# A nanobody against a helical face of flavin reductase

This site on a flavin reductase from Micromonosporaceae poses a problem of mixed chemistry. Its helices display aromatic and aliphatic side chains right beside carboxylates, so a binder has to cover nonpolar surface while leaving the acids with water or other hydrogen-bond partners.

Target sequence: MTEGTEHLPARPSWDCRVCAQPWPCPPARETLGRGHNRMDLAVKMWDYLEEAARDMPQVPAPELFDRFLRWTQ

Starting nanobody: QWQLVESGGGLVQAGGSLRLSCTASGFTVSSFYNGWYRQTAGNEREWVAFILKSGLLFYADSVKGRFTISRDNAKNTVYLQMNSLKPEDTAVYYCATLGTYGGKSVSYWGQGTPVTVSS

The two are predicted to dock like this:
């Protein structure tokens, strides 16, 4: 696995380093979903949301929730 | 053992206010993510508000400006102050706590407290 093929967030923009879409992009969501059970995923994404909120204080909270948490349902 | 107990629900007229409480026992609320969800008959639970470990606050668009989540660490309690209530706020309200304990992810939910807003 190479750095260029892994869909990870760039900081502080939180854009995907590979596809430039807002992270978690669709490929990142698939990888995260495969790598964690539902509970672990929820906790992980709350942790990411907390960091993203610090990096992007201008982004409204409902938008961060939709981006980081809603897809984990 | 860990528990969450909600209280404060009831019947209120539109435009009124209610304050929900969620008291934890067995763990410290500020060490975890805390939130409020609600559920109407025949629908999935929907997120209402949450508070991060850092104390940052997040609200759903449908309640922003009307509801306030807060946490009182001395009482180990999370609150939801609901103002300017509308009939569409009628639901069972649940408090939830998420996080990690002993290297494992944990999720705790209260039993739910019904809120009915009459027109």

Numbering is sequential along each chain, with no antibody scheme. All structures here are predictions, and every effect on binding is computed from them rather than measured. Each round alters the parent sequence, meaning the best design so far.

## The CDR3 loop

Round 1 makes the swap L98T in CDR3, where Leu98 rests against the target's Trp46. Computed binding goes up, and Thr98 enters the parent sequence. Threonine keeps that contact and also reaches target Val43, while binder Tyr33 trades its hydrogen bond to target Glu50 for packing. A side chain branched at the beta carbon may fit this spot better.

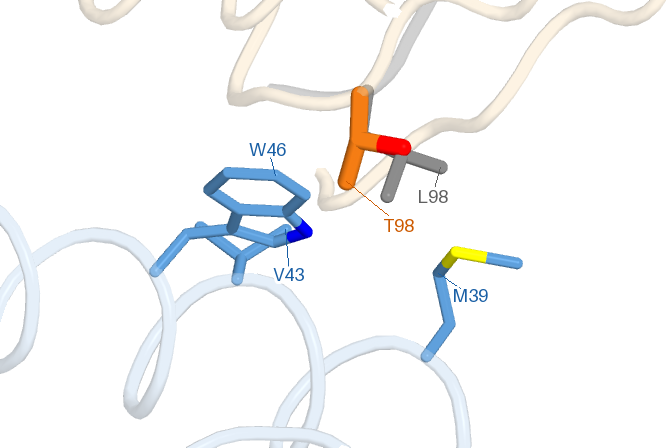
The L98T swap beside target Met39, Val43 and Trp46, with the old side chain gray, the new one orange and target residues blue. Here and below, any dashes link polar atoms that lie close in one sampled model; the text follows the consensus of the predictions, so the two can differ.

Round 2 tries G102R at a CDR3 glycine with no lasting target contact. Computed binding is essentially unchanged, and the parent sequence stays. Arginine finds no steady partner either, probably because it sits too far from the target.

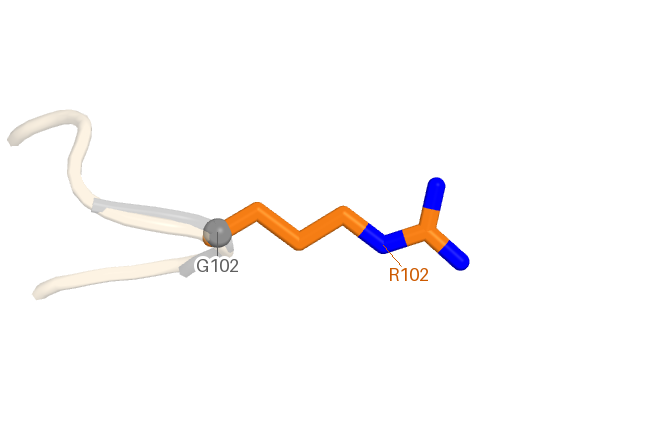
The G102R swap, with no target residue close enough to draw.

## CDR2 and CDR3 along the helices

In round 3, S54Y replaces a CDR2 serine that hydrogen-bonds to target Glu50 through both backbone and side chain. The swap is computed to be unfavorable and is dropped. Tyrosine keeps the backbone bond but merely packs where the serine hydroxyl bonded. Binder Tyr33 regains its bond to that glutamate, yet binder Lys53 loses its backbone bond there and binder Phe50 leaves target Leu49. A short hydroxyl seems better placed for this carboxylate.

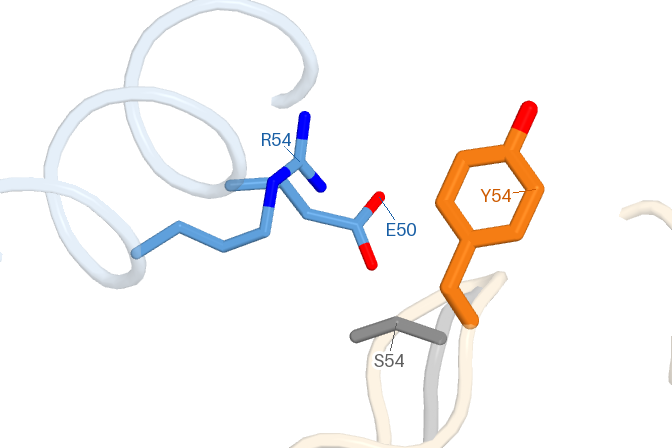
The S54Y swap near target Glu50 and Arg54.

Round 4 tests L52I/T98R. In the parent sequence, CDR2's Leu52 lies against target Trp46 and Glu50, and Thr98 against target Val43 and Trp46. Computed binding goes down, so neither swap stays. Ile52 keeps the same partners, whereas Arg98 leaves the tryptophan and only grazes the valine. Contacts with target Met39, Pro62 and Leu64 also lapse elsewhere. A long, charged side chain on nonpolar surface is the likelier cause, though it is not tested alone.

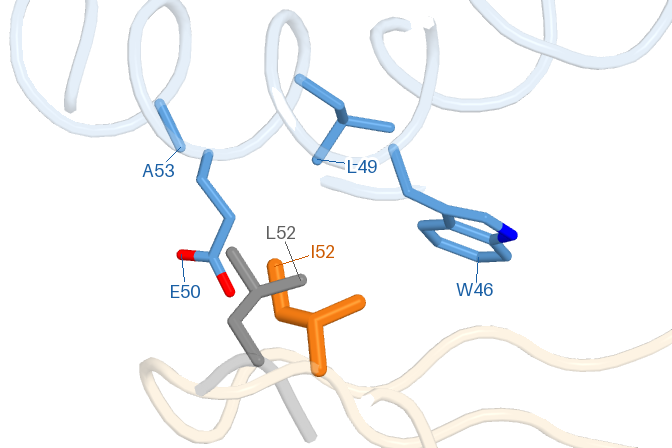
The L52I swap among target Trp46, Leu49, Glu50 and Ala53.

Round 5 combines F50Y/F58L/S105E. In CDR2, Phe50 touches target Trp46, Leu49 and Phe65, while Phe58 covers target Leu49, Ala53, Ala61 and Leu64. CDR3's Ser105 nestles against target Met39, Asp40 and Val43, hydrogen-bonding to the aspartate. Computed binding falls sharply, and the set is discarded. No reliable binding geometry emerges. Glutamate may repel target Asp40, or the tyrosine hydroxyl may disturb nonpolar packing, but the effects cannot be separated.

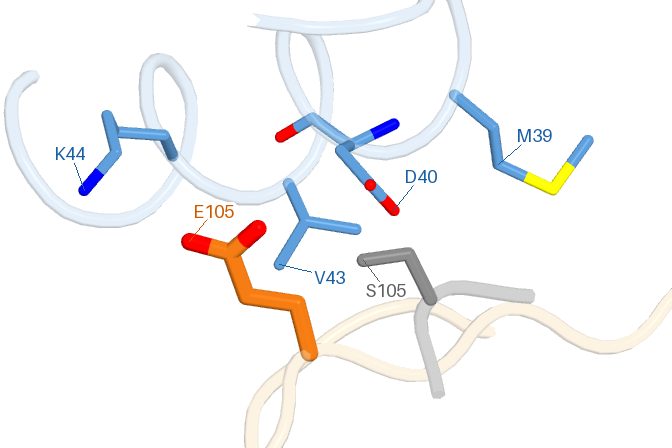
The S105E swap beside target Met39, Asp40, Val43 and Lys44.

Round 6 makes K53A/T98R. CDR2's Lys53 forms a salt bridge with target Asp47 and a backbone hydrogen bond to target Glu50, while binder Thr98 meets target Val43 and Trp46. The pair is computed to be strongly unfavorable and is not kept. The nanobody can no longer be placed with confidence. Losing the salt bridge plausibly compounds a poor arginine fit.

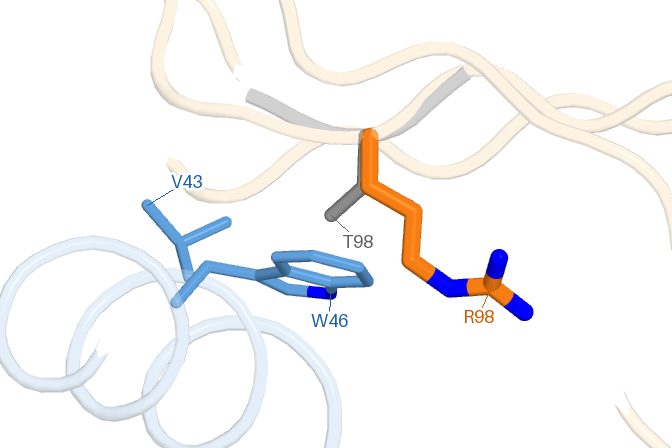
The T98R swap laid onto the earlier design's pose, with target Val43 and Trp46.

Round 7 introduces L56I/S107F, where CDR2's Leu56 just brushes target Ala53 and CDR3's Ser107 sits against target Met39. This pair is computed to be favorable and joins the parent sequence. Ile56 settles onto the alanine, while Phe107 only skims the methionine. Closer packing at binder position 56 may explain the gain, although neither swap is isolated.

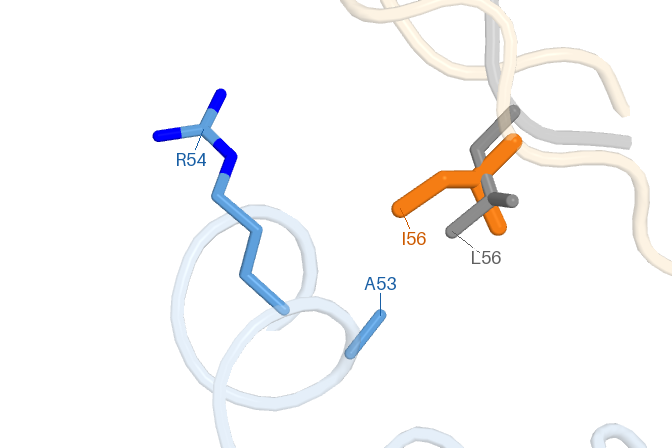
The L56I swap next to target Ala53 and Arg54.

## The carboxylates and their nonpolar neighbors

Round 8, S54N/S105K, changes the serines that hydrogen-bond to target Glu50 and Asp40, respectively. Computed binding drops steeply, and both serines stay. The modelled complex is too uncertain to show new contacts. Both replacements can donate hydrogen bonds, so their size or geometry may be the trouble.

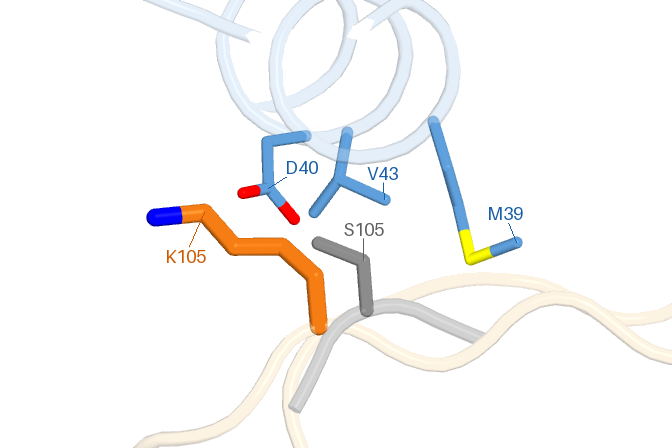
The S105K swap near target Met39, Asp40 and Val43.

Round 9 applies Y33T/I56L. CDR1's Tyr33 leans on target Trp46 and Glu50 and hydrogen-bonds to target Asp47, while binder Ile56 contacts target Ala53. The combination is computed to be highly unfavorable and is set aside. Thr33 retains only the tryptophan contact, and Leu56 hardly reaches the alanine. Binder Phe50 loses target Phe65, although new packing appears on target Val43 and Glu50. Threonine is probably too short to span tryptophan and aspartate, but the return to leucine may also contribute.

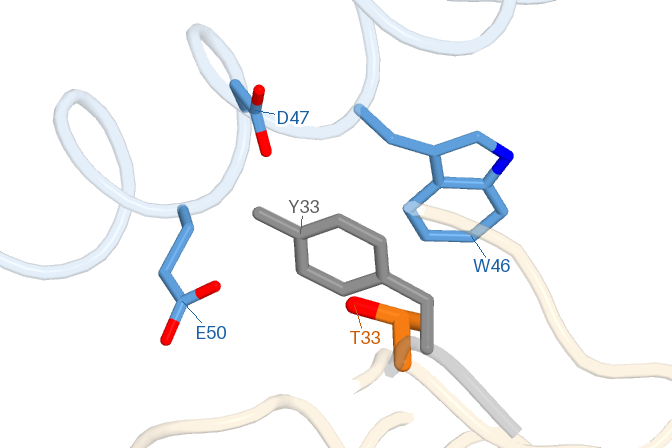
The Y33T swap facing target Trp46, Asp47 and Glu50.

Round 10 takes S105K alone, at the serine seated against target Met39, Asp40 and Val43. Computed binding goes down by a wide margin, so Ser105 remains. Lysine still touches the aspartate and valine but loses the hydrogen bond and the methionine contact. The salt bridge from binder Lys53 to target Asp47 also disappears, along with some packing on target Ala53 and Pro62. Despite its complementary charge, lysine appears too large here, and it could by itself account for round 8.

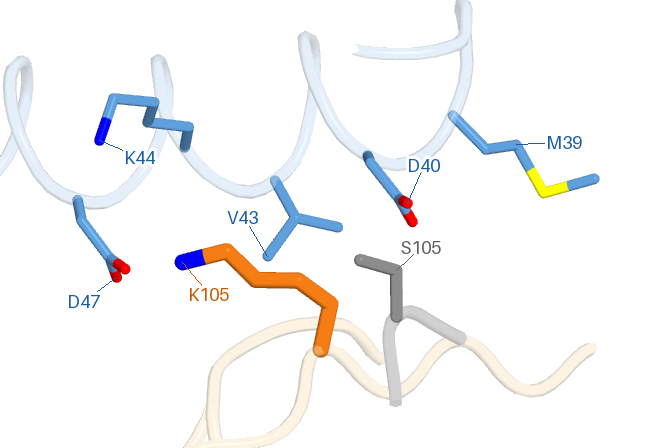
The S105K swap with target Met39, Asp40, Val43, Lys44 and Asp47.

Round 11 tries T98I, at a threonine that now touches only target Trp46. Computed binding holds about level, and Thr98 is retained. Isoleucine makes the same contact, suggesting that the shared beta-branched shape matters more than the hydroxyl.

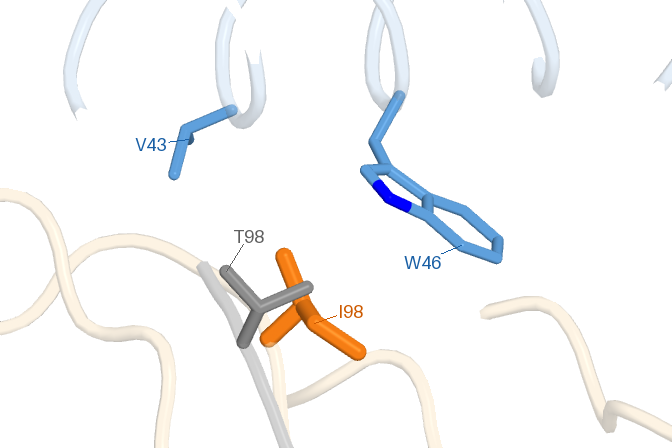
The T98I swap beside target Val43 and Trp46.

In round 12, I56D/S105V replaces the isoleucine on target Ala53 and the serine bonded to target Asp40. A large fall in computed binding follows, leaving the parent sequence as it is. The prediction offers no trustworthy arrangement of the chains. Aspartate would bring charge to a nonpolar contact and valine has no hydroxyl for the carboxylate, so either could be responsible.

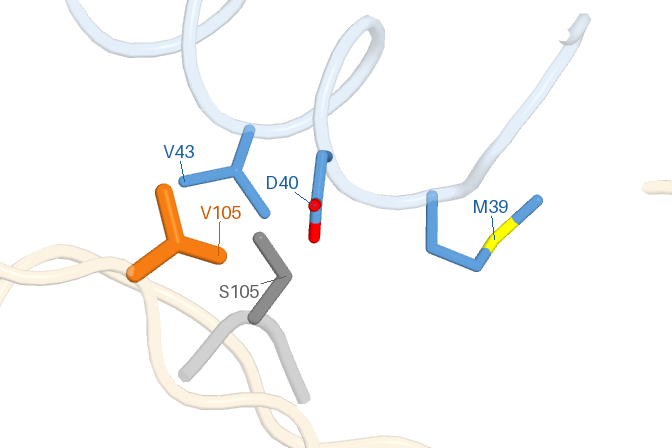
The S105V swap near target Met39, Asp40 and Val43.

Round 13 tests Y33E/Y59R. Binder Tyr33 engages target Trp46, Asp47 and Glu50, whereas CDR2's Tyr59 lightly touches target Ala61 and Pro62. These swaps are computed to be very unfavorable and are dropped. No dependable complex is predicted. Exchanging a ring for a negative charge beside the target's acids is a plausible cause, though Arg59 may share the blame.

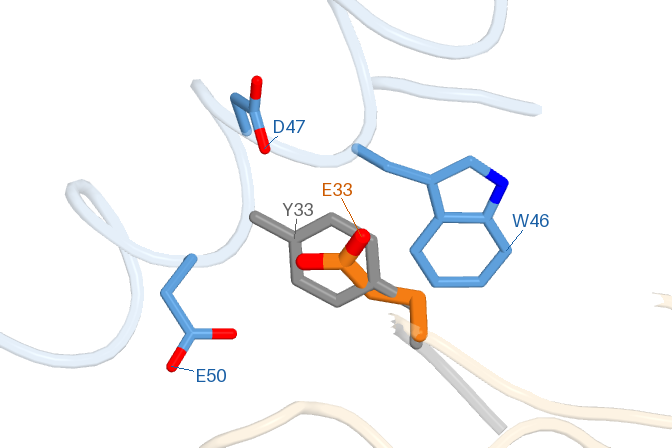
The Y33E swap facing target Trp46, Asp47 and Glu50.

## The CDR2 flank and the outer loops

Round 14 combines T28I/F58L/K104R. CDR1's Thr28 and CDR3's Lys104 have no stable target partners, while binder Phe58 spreads over target Leu49, Ala53, Ala61 and Leu64. Computed binding rises, and all three swaps pass into the parent sequence. Ile28 and Arg104 still make no steady contact, and Leu58 keeps only target Ala61, so the contacts do not explain the gain. Leu58 is at least tolerated here, which hints that the other swaps drive the loss in round 5.

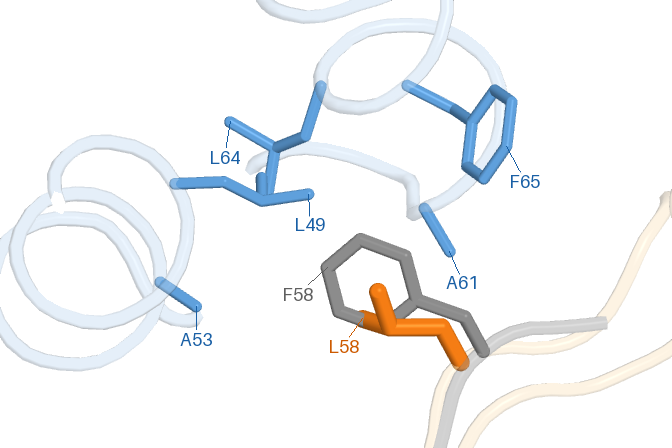
The F58L swap among target Leu49, Ala53, Ala61, Leu64 and Phe65.

Round 15 makes V29L at a CDR1 valine without a consistent target contact. The swap is computed to be roughly neutral and is not adopted. Leucine also stays off the target, so its extra carbon presumably adds nothing to the interface.

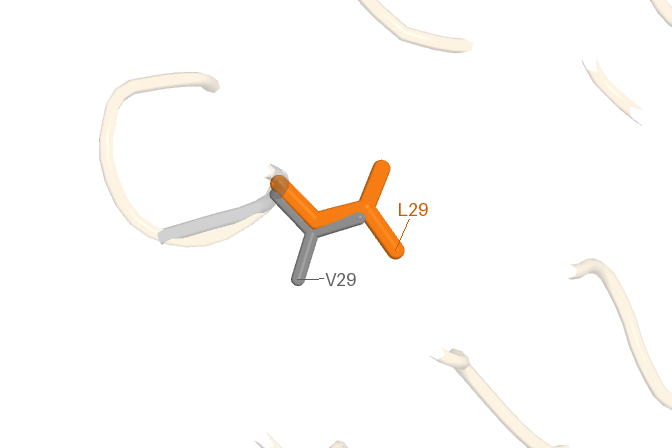
The V29L swap, with no target residue near enough to show.

Round 16 applies G102R to the current parent sequence, whose Gly102 still lacks a target partner. Computed binding scarcely moves, and glycine stays. As in round 2, arginine forms no lasting contact, suggesting that positive charge at this distance does little.

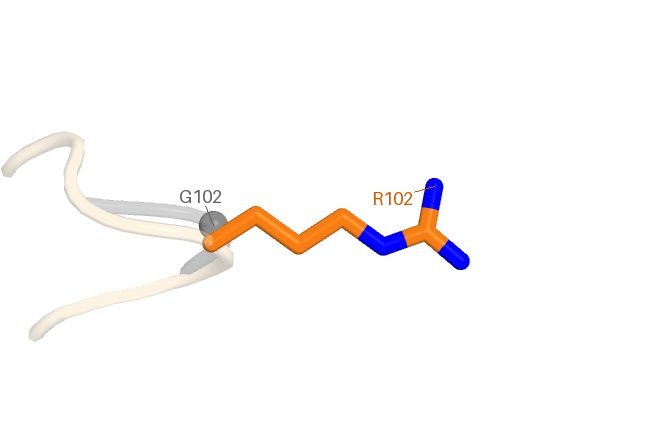
The G102R swap, with no target residue within drawing range.

## The whole interface

The best design comes from round 14 and carries T28I/L56I/F58L/L98T/K104R/S107F. Its computed binding is far above that of the start, and its interface is predicted with moderate confidence.

Final nanobody: QWQLVESGGGLVQAGGSLRLSCTASGFIVSSFYNGWYRQTAGNEREWVAFILKSGILLYADSVKGRFTISRDNAKNTVYLQMNSLKPEDTAVYYCATTGTYGGRSVFYWGQGTPVTVSS

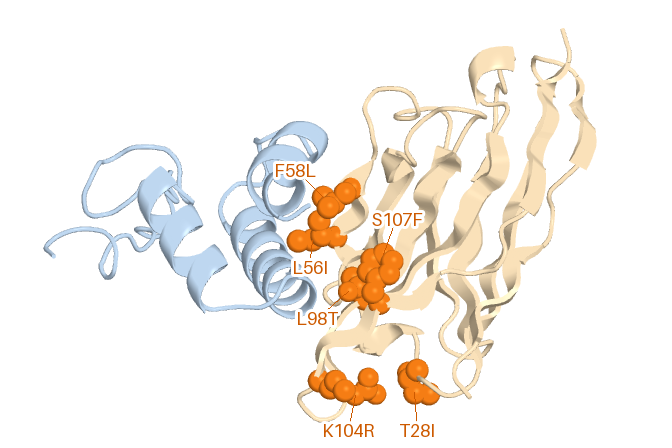
The final complex, with the target pale blue, the binder pale orange and side chains that differ from the start as orange spheres.

The predictions favor a binder that surrounds target Trp46 with uncharged side chains, here Tyr33, Phe50, Leu52 and a beta-branched threonine or isoleucine at 98. The binder's framework Trp47 extends this cover over target Ala61, Pro62 and Phe65. At the edges, binder Ile56, Leu58 and Phe107 meet target Ala53, Ala61 and Met39, respectively, though their individual worth is unresolved.

For the acids, the predictions favor donors of suitable reach. Binder Ser105 bonds to target Asp40, binder Ser54 to target Glu50, and binder Tyr33 to both target Asp47 and Glu50, while binder Lys53 forms a salt bridge with target Asp47.

The clearest things to avoid in the binder, judging by computed binding, are lysine at 105 and tyrosine at 54, each of which displaces a small hydroxyl side chain. With less certainty, because they appear only in combinations, the predictions also disfavor glutamate or valine at 105, arginine at 98, aspartate at 56, tyrosine at 50, and the loss of Tyr33 or Lys53.